Nanobody swaps against the Brachyspira intermedia HicA toxin

The target is a HicA family toxin from a type II toxin-antitoxin system of Brachyspira intermedia: MSKLILKDAKTIEKLLLLLELVQQRQKGSHAFYKHEDGRCTVITFHSSKVISRPLIRKILNEINLYVEEYNNLIEKL

The starting nanobody, numbered sequentially along the chain: QVQLQESGGGLVQPGGSLRLSCAASGTIRSIKFTGWYRQAPGKERELVASIDPKDSASYAESVEGRFTISRDNVKNTLYLQMNSLKPEDTAMYYCRDIQSNSWGQGTQVTVSS

All structures here are models, and the binding effects are computed from them rather than measured.

1. R96Y+Q99H changes two CDR3 residues of the starting design, our first template. R96 forms a salt bridge with target E69, lies against Y66 and hydrogen-bonds to the N64 backbone, while Q99 touches target L18, L19, E20, H35 and R39. In predicted binding, the pair makes the binder far inferior to the template. No reliable pose emerges, and either swap could be responsible, since both replace well-connected polar side chains with rings.

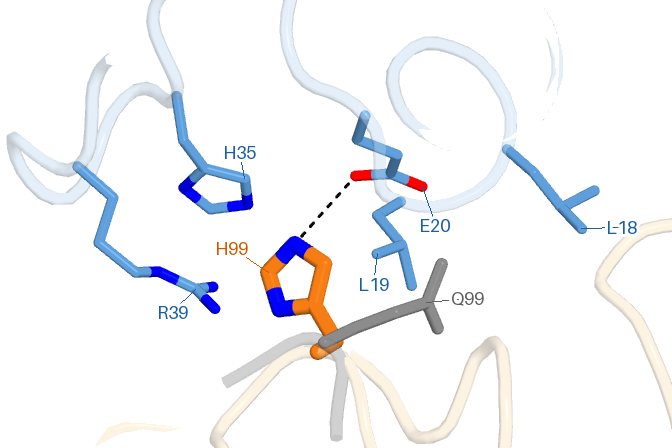
Q99H with target L18, L19, E20, H35 and R39, showing the old side chain in gray, the new in orange and the target's residues in blue. These views use one predicted model apiece and draw its polar contacts as dashes; the text goes by what most predictions agree on, which may be fewer bonds.

2. S58Y+N101Y replaces a CDR2 serine that grazes target N72 and K76, and a CDR3 asparagine resting on target N64. Predicted binding goes down. The model cannot place this binder with confidence, so crowding by the tyrosines is only a guess.

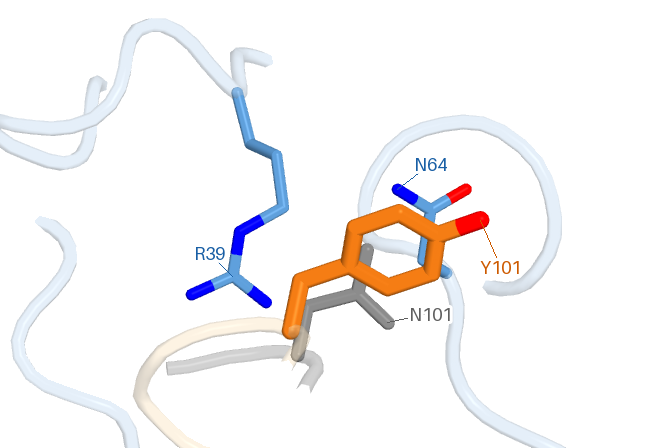
N101Y with target R39 and N64.

3. R96T+N101D alters the arginine paired with target E69 and the asparagine beside target N64. This variant shows greatly reduced binding in the prediction, with no dependable pose. Removing a positive charge and adding a negative one may be a poor match for the acidic E69.

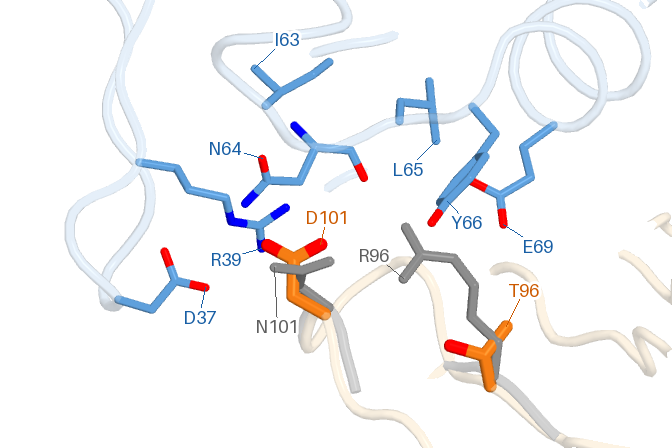
R96T+N101D laid onto the template's pose, with target residues including R39, N64, Y66 and E69.

4. R96Y+N101F puts aromatic rings at the same two positions, which face target N64, Y66 and E69. Computed affinity turns out much lower, and the binding mode is uncertain. Neither ring can form a salt bridge with E69, which plausibly outweighs any added packing.

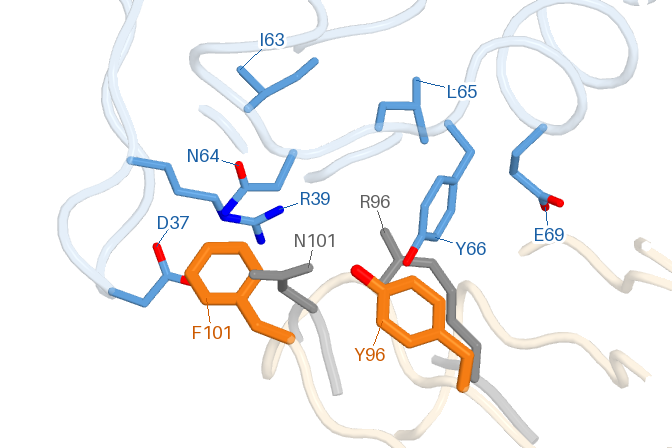
R96Y+N101F with target residues including R39, N64, Y66 and E69.

5. S56F+I98K changes a CDR2 serine that brushes target K76 and a CDR3 isoleucine lying against target L65 and E69. Compared with the template, it is predicted to reduce affinity sharply. There is no trustworthy pose to inspect. Burying a lysine beside L65 could be costly, as could the phenylalanine's bulk.

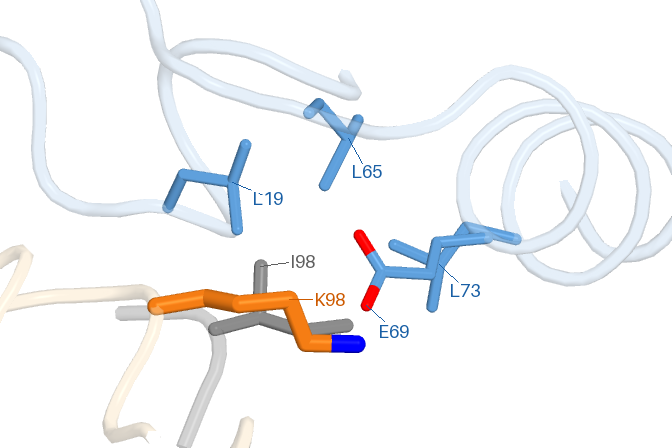
I98K with target L19, L65, E69 and L73.

6. D52N+R96I swaps the CDR2 aspartate that pairs with target K76 and the arginine that pairs with target E69. This variant is expected to bind much worse. Its placement is unresolved, but giving up both salt bridges is a reasonable explanation.

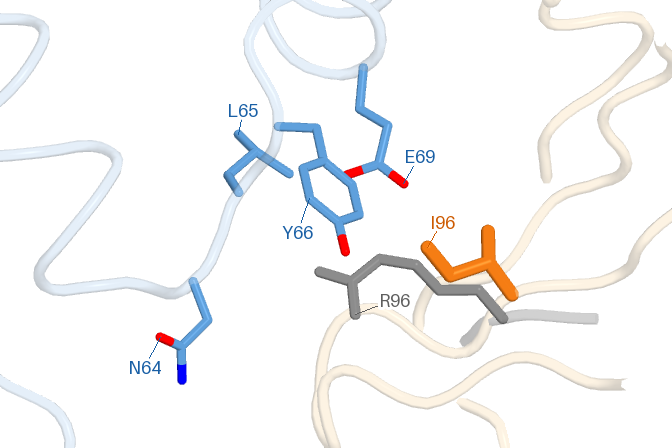
R96I with target N64, L65, Y66 and E69.

7. K54L changes a CDR2 lysine that has no lasting contact with the target. In predicted binding, the swap makes the binder superior, and this becomes the template. L54 settles against target L18, L73 and K76, and binder D52 and P53 also reach L73, although a few contacts elsewhere drop out, including binder I98 with target L65. Leucine likely suits this hydrophobic patch, and removing a positive charge near K76 may help too.

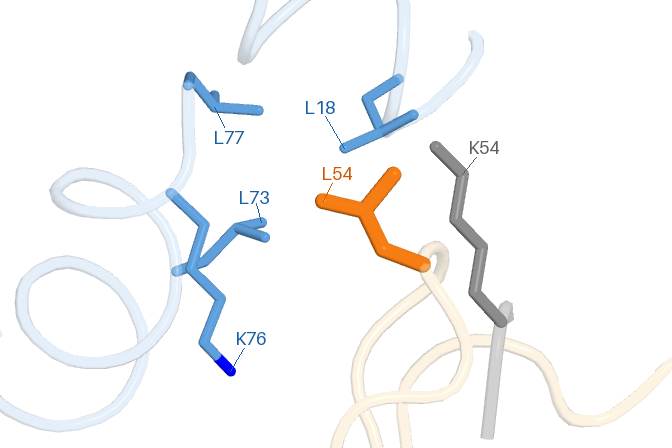
K54L, with the old binder laid onto the new pose, beside target L18, L73, K76 and L77.

8. F33L+R96G shrinks the CDR1 phenylalanine, which now covers target L19, E69 and L73, and removes the side chain bridging to target E69. Predicted binding drops steeply, and no convincing pose is found. Both swaps take material away from around E69, which may leave that region poorly filled.

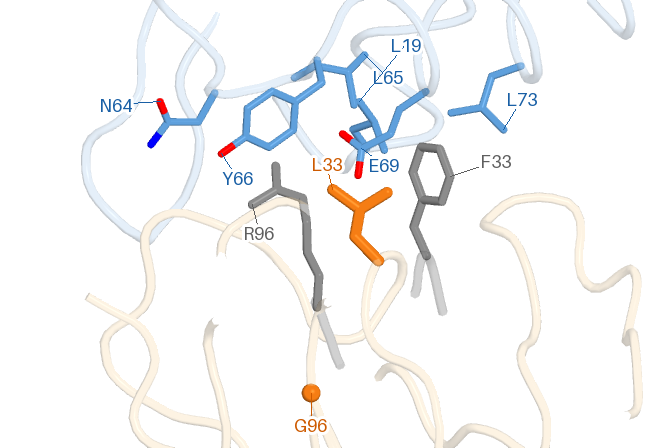
F33L+R96G with target L19, N64, L65, Y66, E69 and L73.

9. L54D+Q99Y replaces the leucine on target L18, L73 and K76, and the glutamine contacting target L19 and R39. The variant shows reduced binding in the model. Y99 lies along target L18, L19 and E20 and makes backbone hydrogen bonds to H35 and R39, but D54 finds no stable partner and binder K32 loses its salt bridge to target E20. Putting a charge on the leucine patch is a likely cost.

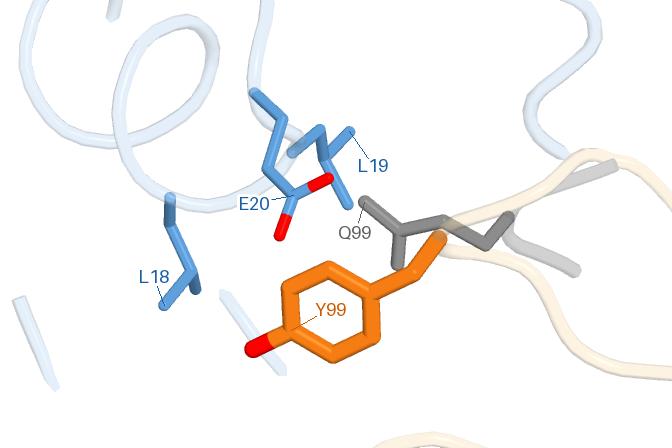
Q99Y with target L18, L19 and E20.

10. F33I+S56G changes the ring over target L19, E69 and L73, and a serine that now hydrogen-bonds to target K76. Modelled affinity turns out lower. I33 touches target L18 and L73 but misses L19 and E69, while G56 lets go of K76. Either loss could explain the drop.

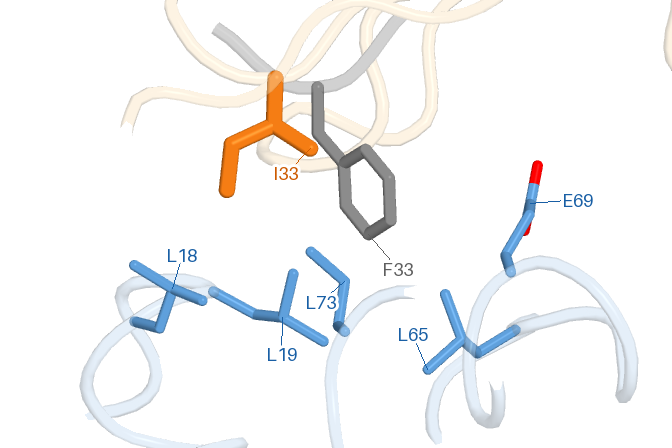
F33I with target L18, L19, L65, E69 and L73.

11. L54Q+R96N puts amides in place of the leucine on target L18, L73 and K76 and the arginine on target N64, Y66 and E69. It is predicted to reduce affinity greatly relative to the template. No clear pose results, perhaps because a hydrophobic anchor and a charge pair disappear together.

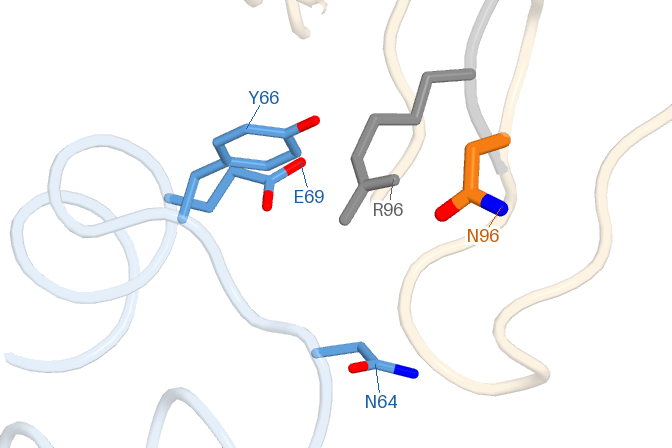
R96N with target N64, Y66 and E69.

12. F33Y+S58D adds a hydroxyl to the ring over target L19, E69 and L73, and an acid where serine rests on target N72. This variant is predicted to bind better, and it takes over as the template. Y33 stays against target E69 and L73 and hydrogen-bonds to the E69 backbone. D58 keeps the N72 contact and adds a salt bridge to target K76. Each swap gains a polar partner without adding much bulk, so both may contribute.

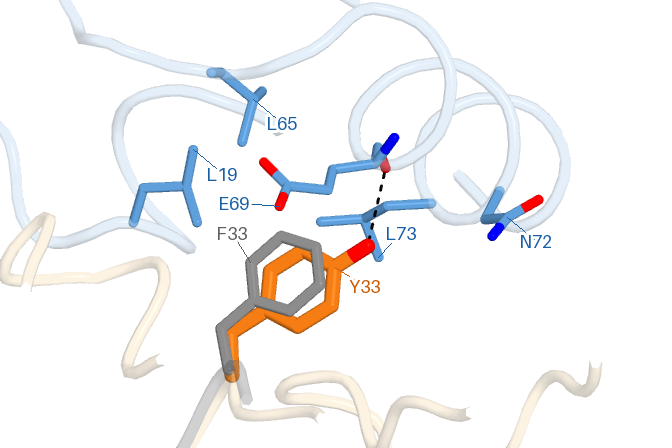
F33Y with target L19, L65, E69, N72 and L73.

13. S30D+D58S changes a CDR1 serine that only skims target E20, and reverts the aspartate paired with target K76. In computed binding, the pair makes the binder far inferior to the template. S58 still touches target N72 but has no salt bridge, and D30 makes no persistent contact. The lost charge pair probably matters, though repulsion between D30 and target E20 could add to the damage.

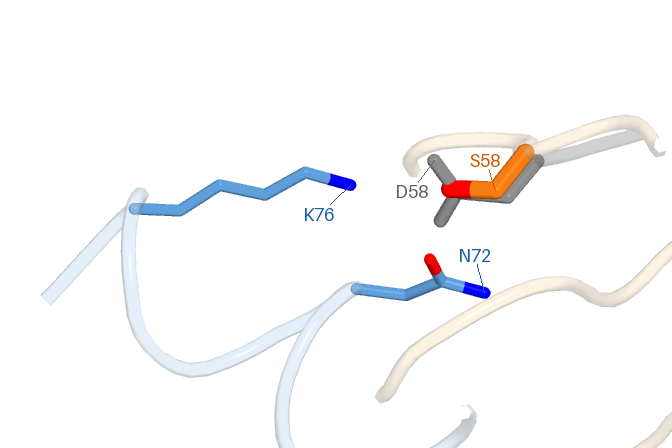
D58S with target N72 and K76.

14. N101D alone turns the amide resting on target N64 into an acid of almost the same shape. Predicted binding falls a long way, and the pose becomes unreliable. The old contact does not explain so large an effect. The added charge or the lost hydrogen-bond donor may be to blame, so variant 3 need not reflect R96T alone.

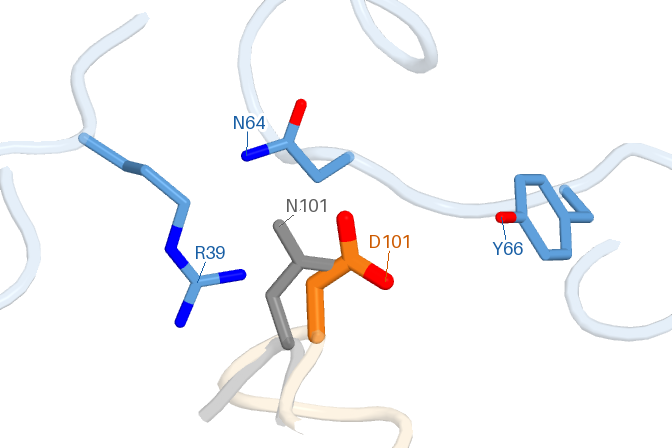
N101D laid onto the template's pose, with target R39, N64 and Y66.

15. R29D+D58N reverses the charge of a CDR1 arginine in marginal contact with target E20 and E36, and neutralizes the aspartate on target N72 and K76. The variant shows reduced binding in the prediction. D29 holds on to nothing. N58 stays on N72 and hydrogen-bonds to K76, but the salt bridge is gone and binder S56 loses K76. This fits a preference for an acid at 58, although, as in variant 13, a new CDR1 acid clouds the comparison.

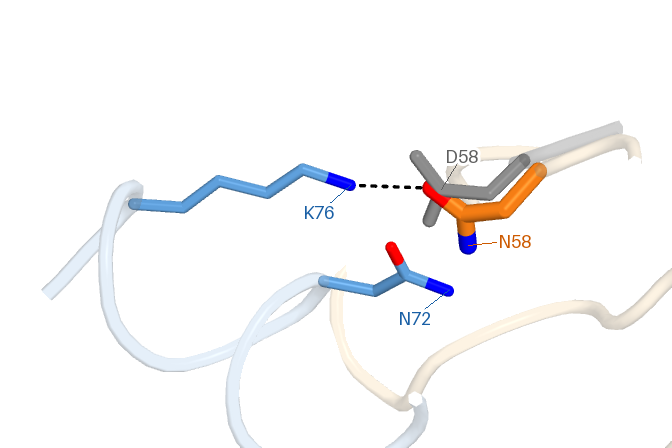
D58N with target N72 and K76.

16. P53V+L54Y replaces two CDR2 residues that sit on target L18 and L73, with L54 also reaching K76. Computed affinity turns out much lower. Neither new residue keeps hold of the target, and binder Y33 and S56 lose their hydrogen bonds to it. The patch seems to need a particular fit, which losing the rigid proline or adding the large ring could spoil.

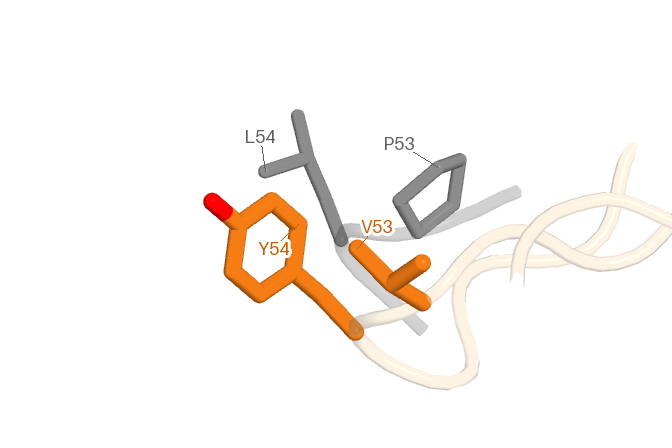
P53V+L54Y, with the old binder laid onto the new pose and no target residue close enough to draw.

17. Q99T+S100Q changes the CDR3 glutamine on target L19 and R39, and a serine that hardly reaches target R39. It is predicted to enhance affinity greatly, and becomes the template. T99 lies against target L19 and E20, with backbone hydrogen bonds to both H35 and R39, while Q100 hydrogen-bonds to target E20. Binder Y33 also regains target L19. The compact threonine may seat the loop more closely while glutamine supplies the reach, but their shares cannot be separated.

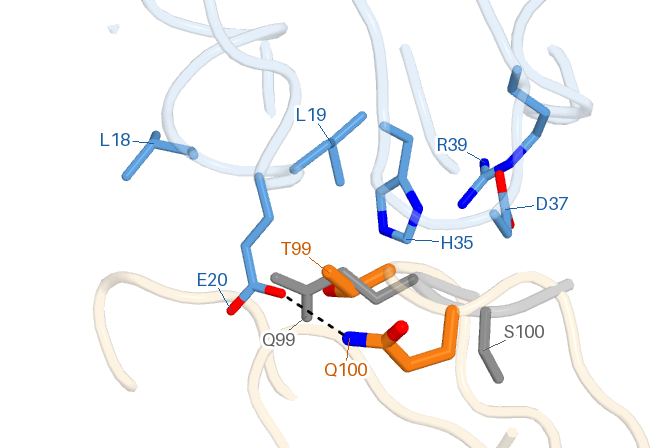
Q99T+S100Q with target L18, L19, E20, H35, D37 and R39.

18. P53I+Q100R swaps the proline on target L18 and L73 and the glutamine bonded to target E20. This variant is expected to bind much worse. R100 forms a salt bridge with E20, but I53 touches only L18, and binder L54 comes off both target leucines. Losing the proline may reshape CDR2 at a cost the new charge pair cannot repay, though the arginine could also be unfavorable.

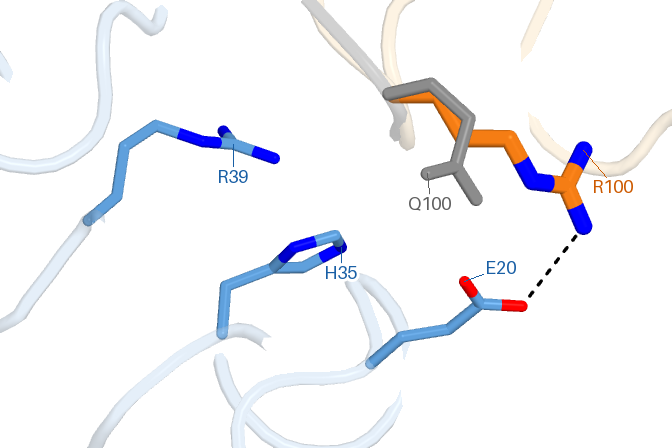
Q100R with target E20, H35 and R39.

19. S30R changes a CDR1 serine that now has no regular contact with the target. In modelled binding, it leaves the binder on par with the template, which is retained. R30 finds no partner either, suggesting that this position lies outside the working interface.

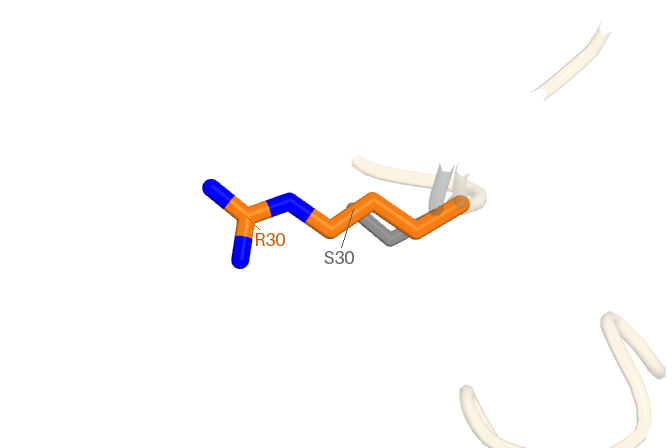
S30R, with no target residue close enough to draw.

The best design overall is variant 17, which carries F33Y+K54L+S58D+Q99T+S100Q. It has a confidently modelled interface and is predicted to bind far better than the starting nanobody: QVQLQESGGGLVQPGGSLRLSCAASGTIRSIKYTGWYRQAPGKERELVASIDPLDSADYAESVEGRFTISRDNVKNTLYLQMNSLKPEDTAMYYCRDITQNSWGQGTQVTVSS

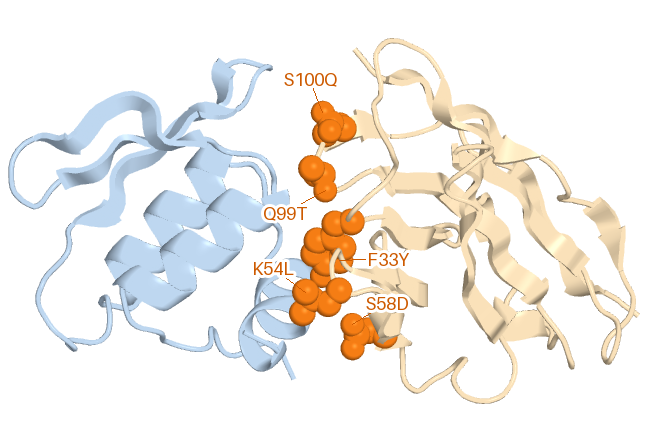
The final complex, with the target pale blue, the binder pale orange and the side chains that differ from the start as orange spheres.

The predictions favor a binder that covers the target's helical leucines and matches the charges around them. Target L18 and L73 take the compact, nonpolar binder pair P53 and L54, and K54L is the one gain traced to a single swap. Binder Y33 spans target L19 and L73 while hydrogen-bonding to the E69 backbone. Target K76 is best served by acids at binder 52 and 58, with the S56 hydroxyl alongside.

Target E69 appears to want binder R96, supported by I98 and framework Y37. Every variant lacking that arginine is predicted to bind far worse, although each carries a second swap. Framework L47 and W103 cover target E68 and Y66. The rest of CDR3 does best with neutral polar side chains: T99 against target L19 with its backbone bonded to H35 and R39, Q100 for target E20, and N101 for target N64.

The clearest thing to avoid is aspartate at binder 101. On the weaker evidence of paired swaps, the predictions also disfavor replacing P53 or R96, putting polar or bulky residues at 54, shrinking the ring at 33, and giving up either acid facing target K76.